# Nanobody variants against UPF0234 protein UT18_C0003G0054

Target, UPF0234 protein UT18_C0003G0054: MAKDSSFDIVSDFDHQEMVNAVDQAKREIMGRYDFKGSISTVDFEAKEALLIHTEDDYRLKSIIDILESKIIKRGLSLKILDLTSPVDYATGGTVRKKIPFKKGLKSEDAKLISKLIRENYPKVKPNIQGEEIRVVSAKKDELQSVINFLKEQNFNFPLQFENYR

Starting nanobody, numbered sequentially along the chain: QVQLQESGGGLVQPGGSLRLSCAASGFTISDYSMSWVRQAPGEGREWVSTIMEGGGKAYYADSVKGRFTIARDNVKNTLYLLMDSLKSDDTAVYYCARFGSGGSDLDYWGQGTQVTVSS

Computed backbone of the complex, before any changes:
Amino acid sequence: MAKDSSFDIVSDFDHQEMVNAVDQAKREIMGRYDFKGSISTVDFEAKEALLIHTEDDYRLKSIIDILESKIIKRGLSLKILDLTSPVDYATGGTVRKKIPFKKGLKSEDAKLISKLIRENYPKVKPNIQGEEIRVVSAKKDELQSVINFLKEQNFNFPLQFENYR
Amino acid sequence: QVQLQESGGGLVQPGGSLRLSCAASGFTISDYSMSWVRQAPGEGREWVSTIMEGGGKAYYADSVKGRFTIARDNVKNTLYLLMDSLKSDDTAVYYCARFGSGGSDLDYWGQGTQVTVSS
Repeated sequence: MAKDSSFDIVSDFDHQEMVNAVDQAKREIMGRYDFKGSISTVDFEAKEALLIHTEDDYRLKSIIDILESKIIKRGLSLKILDLTSPVDYATGGTVRKKIPFKKGLKSEDAKLISKLIRENYPKVKPNIQGEEIRVVSAKKDELQSVINFLKEQNFNFPLQFENYR
Repeated sequence: QVQLQESGGGLVQPGGSLRLSCAASGFTISDYSMSWVRQAPGEGREWVSTIMEGGGKAYYADSVKGRFTIARDNVKNTLYLLMDSLKSDDTAVYYCARFGSGGSDLDYWGQGTQVTVSS
């Protein structure tokens, strides 16, 4: 009679919108007089990271500020960016920063989410499947409650709920 | 129950100033990134400004940078948009909105407040 319902928890973003945001940032960088004649580049490392190379720390900060503004403008979350990486000070006094994207749930994050669900919804069964979580319940309204609960936790990484069955 | 309620809109002359307010209930406003988005008649929605959760950094659309200030009063649980040097192009309905978990989508919106800039 009753069949289980489910949804998936994923962490993802629209990469083409990120490309569009980076292109807009590059155009602003090229047009500003305080970058004229400087090395200031923003490149993708595949679909996994941004690589910034510029002349000093405060051009780096300015480039990051520009990027963040364009990312928000495109409707993307700044939580996509992992800004914890150190600045690499290169020979010749230039600076580089690799900014990985937070894409796919890390093991630690998946375990945290699964623990929160089990503690607050004992009849709901989260199952970690690689970089995603399948959440199963006999009751659809419990699944909606889980989604609402997770939206209120304000994680530091992007989160989407999809593939409702 | 999450609710957002905007106020402070009105008719103002070019060059004038307004302060929009967005009273939040059902959640602590400082725990979330909060945005102002506007919609002019016959046009799509245009992002205006975002303030990040915590003591967070503020971001502005190019069209309002230097003229608008987003701010948050954590005691009153209220978001503000301080608008200076208003232009006719700023005429729109202004919505406050909250970023959901992970900050991927604006999940709760207010009803909007009308700002009209006209000589």

Every structure here was computed, and every verdict on binding came from a predicted rating of the interface rather than a measurement.

## CDR2 and CDR3

The first variant, G56D+G102D+D105E, was far less likely to bind than the starting design, by the model. In the binder's CDR3, the backbone of Gly102 had hydrogen-bonded to target Ser77, whereas binder Gly56 and Asp105 had no steady partners. The variant could not be placed reliably, so no single mutation could be blamed. The starting design remained the reference, meaning the best design so far, on which each new variant was built.

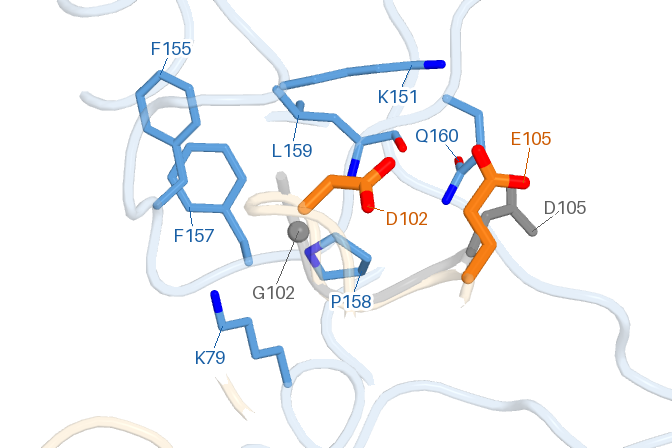
G102D and D105E are shown near target Lys79, Lys151 and Leu159, with old side chains in gray, new ones in orange and target residues in blue. In every panel, a dashed line is a polar contact in that particular model; only those that persist from model to model count as bonds in the text.

Y59T+S101T+G102V was predicted to diminish binding greatly. Binder Tyr59, in CDR2, had hydrogen-bonded to target Glu68 and rested against Glu68, Ser69, Ile72 and Leu78. Binder Ser101 had bonded to the target backbone at Leu150 and Lys151. No dependable pose emerged; losing the ring or crowding CDR3 with branched side chains may have been responsible.

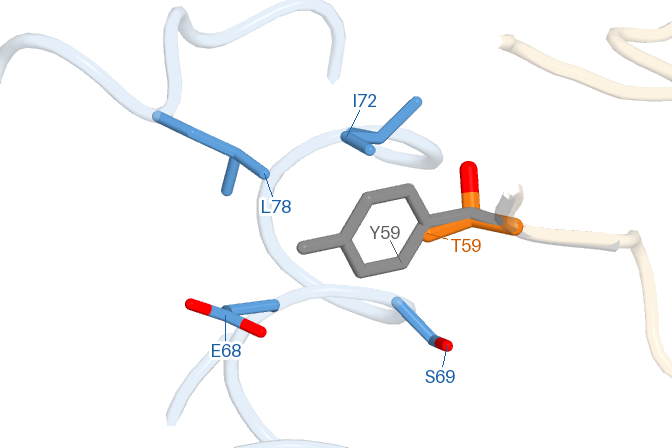
Y59T is overlaid on the reference pose beside target Glu68, Ser69, Ile72 and Leu78.

F99W was superior by the score and became the reference. Phe99 in CDR3 had made no steady target contact, but tryptophan lay against target loop residues Gly75 and Leu76. Its larger ring system probably reached a surface that phenylalanine could not.

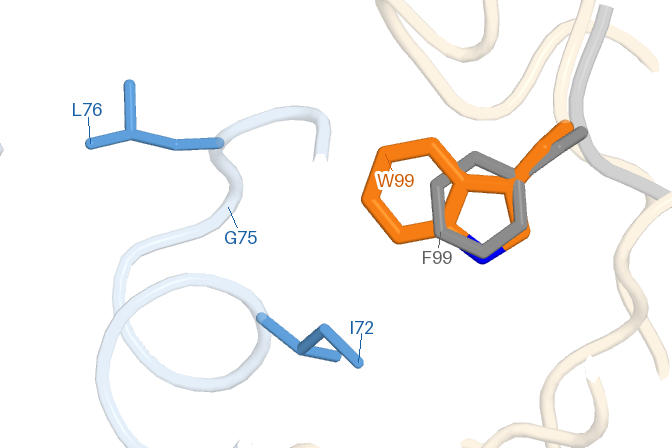
F99W is shown with target Ile72, Gly75 and Leu76.

## CDR1, CDR3 and the target segment around Lys151

With D31Y, the nanobody was less likely to bind, by the model. The backbone of Asp31 in CDR1 had hydrogen-bonded to target Asn154, which the tyrosine only grazed. The bulkier side chain may have shifted the backbone out of position.

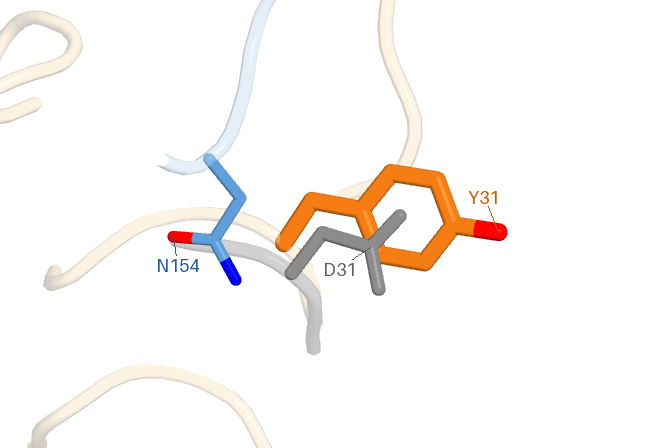
D31Y appears beside target Asn154.

G100A+S101G+G102S was predicted to boost binding, and all three mutations were carried forward. Binder Ala100 settled against target Lys151, which glycine had scarcely reached. Binder Gly101 lost the serine's bond to target Leu150, but kept the backbone bond to Lys151 and added one to Lys79. Binder Ser102 exchanged the bond to target Ser77 for backbone pairing with Lys151 and Leu159, and also leaned on Leu159.

Elsewhere, the links from binder Asp31 to target Asn154 and from binder Glu53 to target Lys79 lapsed. A better fit of the whole CDR3 loop plausibly outweighed these losses, although no mutation could be credited alone.

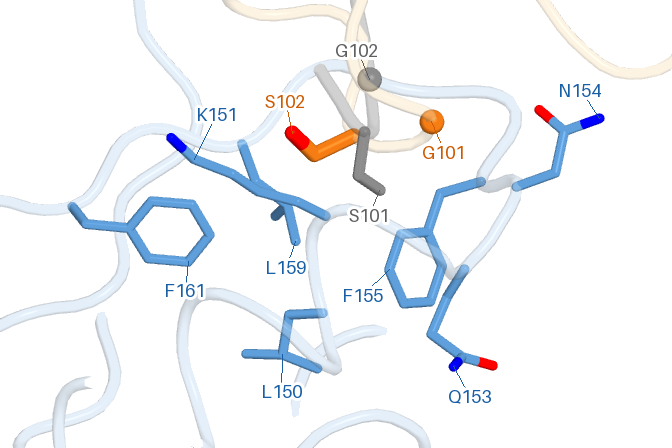
G102S and S101G are shown with target Leu150, Lys151, Leu159 and Phe161.

R98W+S102T+D107Q proved far inferior by the score. It removed the salt bridge from binder Arg98 to target Glu152, neutralized binder Asp107 near that same glutamate, and added a branch at binder position 102. Any relief of charge repulsion was apparently insufficient, but without a trustworthy pose the cause remained open.

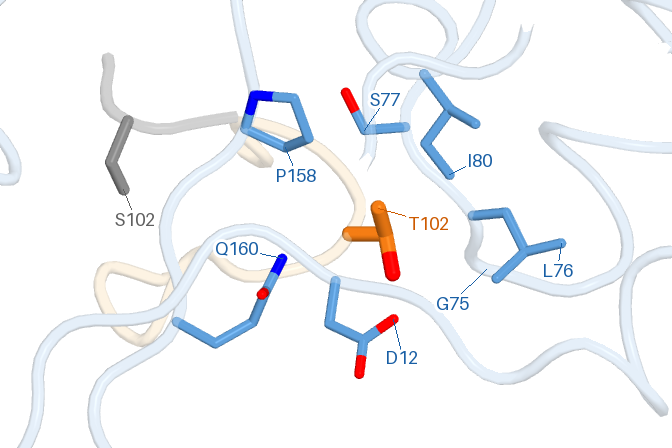
S102T is overlaid on the reference pose near target Ser77, Pro158 and Gln160.

Y32F made binding more likely, by the model, and entered the reference. Tyr32 in CDR1 had hydrogen-bonded to target Glu152; phenylalanine instead packed against it. Binder Ser102 also gained contact with target Lys151, and binder Ser104 a hydrogen bond to target Gln160. The hydroxyl's bond may not have repaid the cost of shedding water, or the benefit may have come through CDR3.

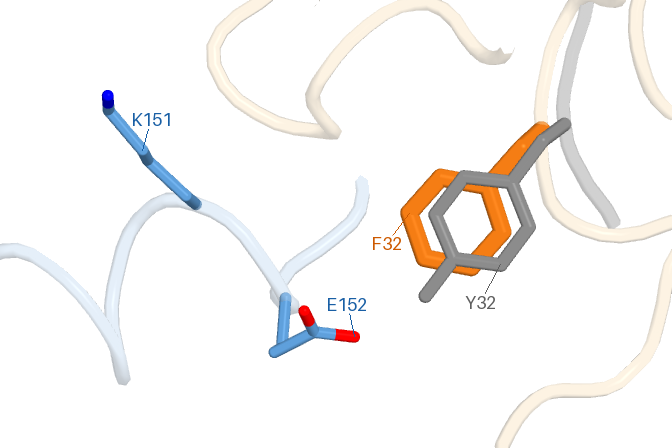
Y32F is shown with target Lys151 and Glu152.

## The target helix around Ile72 and neighboring loops

The reversion W99F was predicted to diminish binding. Binder Trp99 had rested on target Gly75, and phenylalanine again found no steady partner. Although binder Ser102 regained packing against target Leu159, the larger ring still seemed useful in the remodelled CDR3, and Trp99 stayed.

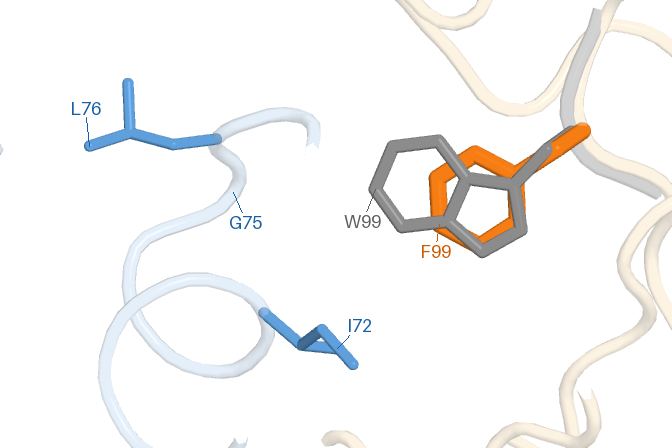
W99F appears with target Ile72, Gly75 and Leu76.

Y59R was far inferior by the score. Binder Tyr59 had combined a hydrogen bond to target Glu68 with packing against Glu68, Ile72 and Leu78, and the arginine variant had no reliable placement. Arginine could in principle pair with the glutamate, so the result suggested that a flat ring mattered more here than complementary charge.

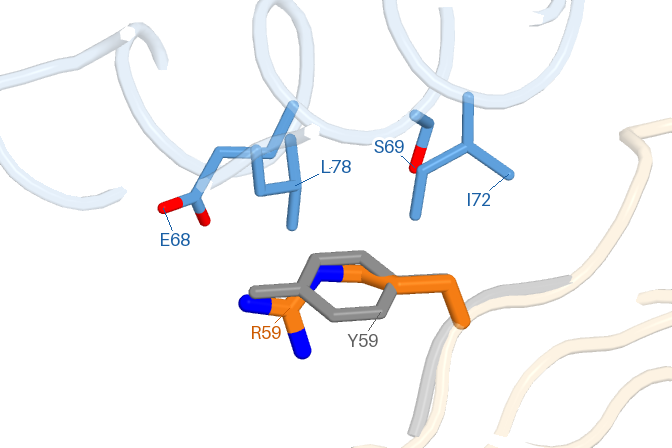
Y59R is overlaid on the reference pose beside target Glu68, Ser69, Ile72 and Leu78.

A100T+S102E+S104H left the nanobody much less likely to bind, by the model. Binder Thr100 still touched target Lys151, Glu102 formed a salt bridge with that lysine, and binder Trp99 gained contact with target Ser77. However, binder His104 only brushed target Gly75, giving up the serine's hydrogen bonds to target Leu159 and Gln160. Binder Gly101 and Gly103 also lost their backbone bonds to the target. The larger side chains probably displaced the loop, at a cost the new salt bridge could not cover.

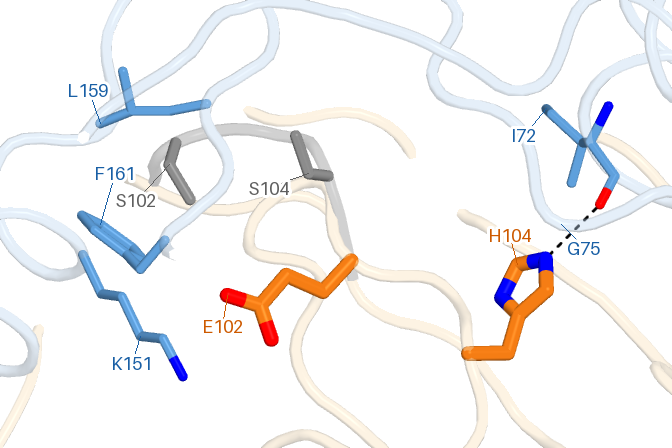
S102E and S104H are shown near target Gly75, Lys151 and Leu159, with the old binder overlaid on the new pose.

Y59E was predicted to diminish binding sharply. The glutamate still lay against target Glu68 and Ile72, but lost the hydrogen bond and the contact with target Leu78, and brought negative charge close to target Asp65 and Glu68. Binder Tyr60 gained a backbone bond to target Ser69, while binder Gly103 and Ser104 lost their hydrogen bonds. Repulsion may have contributed, but the missing ring was common to every replacement at position 59.

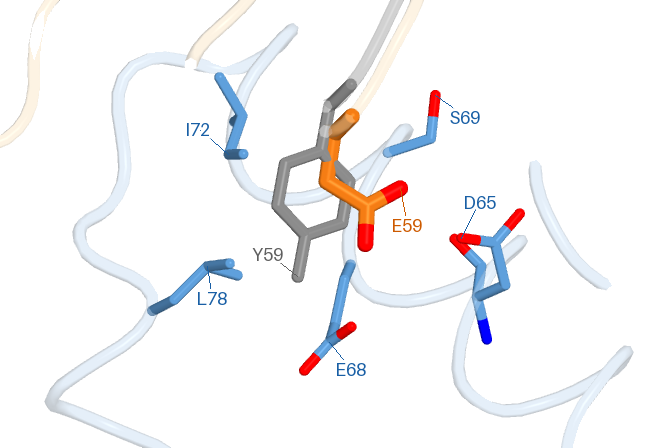
Y59E is shown with target Asp65, Glu68, Ile72 and Leu78.

## CDR1, CDR2 and the base of CDR3

By the score, D31S+E53A+K57R was inferior to the reference. Binder Arg57 preserved the lysine's salt bridges to target Asp65 and Glu68. The variant lacked binder Asp31's backbone bond to target Asn154 and binder Glu53's salt bridge to target Lys79, both of which had returned in the reference. Binder Ser31 and Ala53 merely skimmed target Asn154, making them the likelier causes, though neither was tested alone.

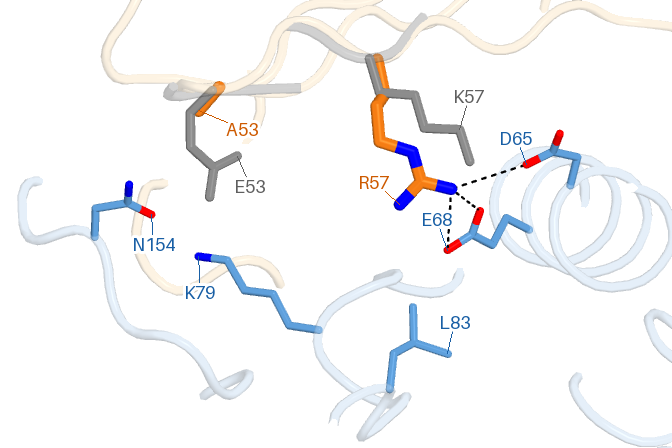
K57R and E53A appear with target Asp65, Glu68, Lys79 and Asn154.

F32H left predicted binding essentially unchanged, and Phe32 was retained. Histidine made only glancing contact with target Lys151 and Glu152. Meanwhile, binder Ser102 traded packing against target Lys151 for Leu159, and binder Ser104 settled against target Gln160. Close packing at binder position 32 therefore seemed dispensable.

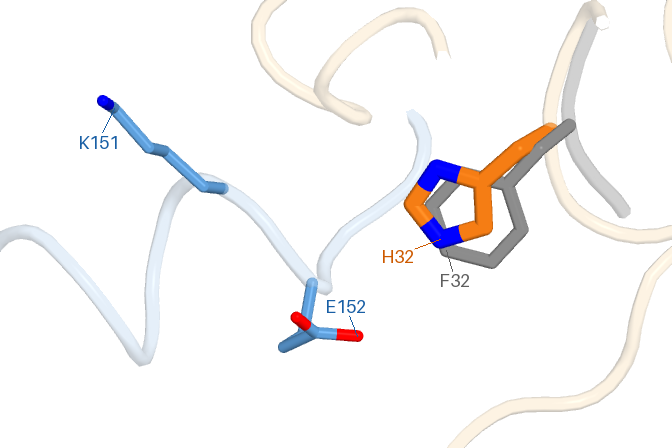
F32H is shown beside target Lys151 and Glu152.

D31Y+M52I+Y108F was about as likely to bind as the reference, by the model, and was not adopted. Binder Tyr31 again lost the bond to target Asn154, and binder Ile52 barely reached target Leu78, where methionine had packed. Binder Phe108 stayed at the fringe of target Glu152, and binder Ser102 gained packing against target Leu159. These contacts did not explain why D31Y was tolerated here, unlike earlier.

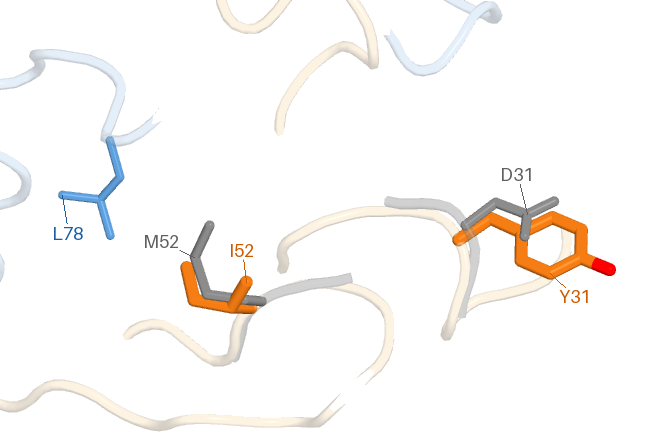
M52I and D31Y are shown with target Leu78.

Y108F alone was level with the reference by the score and was likewise set aside. Either ring only grazed target Glu152, and binder Ser102 again gained packing against target Leu159. The hydroxyl at this edge of CDR3 appeared to contribute little.

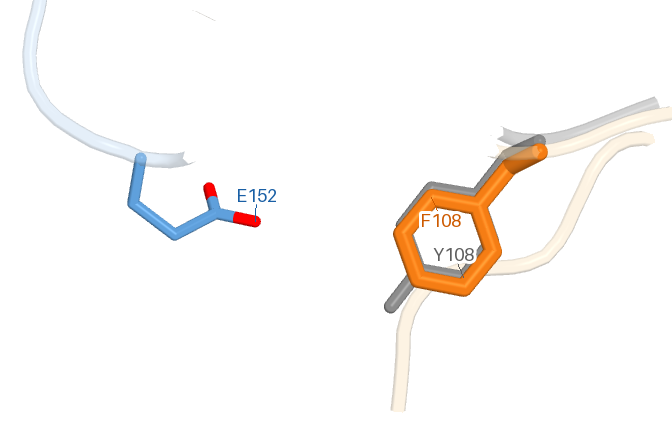
Y108F appears beside target Glu152.

## The complete interface

The best design overall carried Y32F+F99W+G100A+S101G+G102S. It was far superior to the starting nanobody by the score, and its interface was predicted with confidence.

Final sequence: QVQLQESGGGLVQPGGSLRLSCAASGFTISDFSMSWVRQAPGEGREWVSTIMEGGGKAYYADSVKGRFTIARDNVKNTLYLLMDSLKSDDTAVYYCARWAGSGSDLDYWGQGTQVTVSS

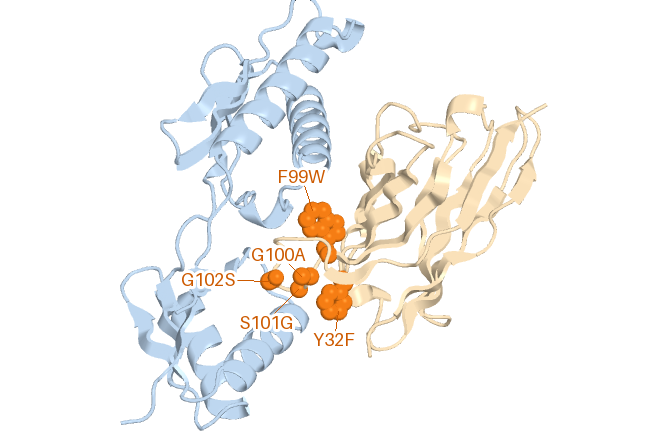
The whole final complex is shown with the target in pale blue, the binder in pale orange and the side chains that differ from the start as orange spheres.

The predictions favored a binder that covered target Ile72 and Leu78 with Tyr59, supported by its own Trp47, Thr50 and Met52, and reached target Gly75 with the large ring of Trp99. Salt bridges complemented this packing: binder Lys57 with target Asp65 and Glu68, binder Glu53 with target Lys79, and binder Arg98 with target Glu152. Their individual contributions were not isolated.

In CDR3, the model preferred small residues, Ala100, Gly101, Ser102, Gly103 and Ser104, which lay close to target Ser77, Lys79, Lys151 and Leu159 and bonded largely through backbone groups. Binder position 32 favored phenylalanine over tyrosine and accepted histidine, while position 108 accepted tyrosine or phenylalanine. The predictions argued against replacing binder Tyr59 with either charge, shrinking Trp99 and, on the evidence of combined mutations only, removing salt bridges or putting bulky, branched or acidic side chains into the tip of CDR3.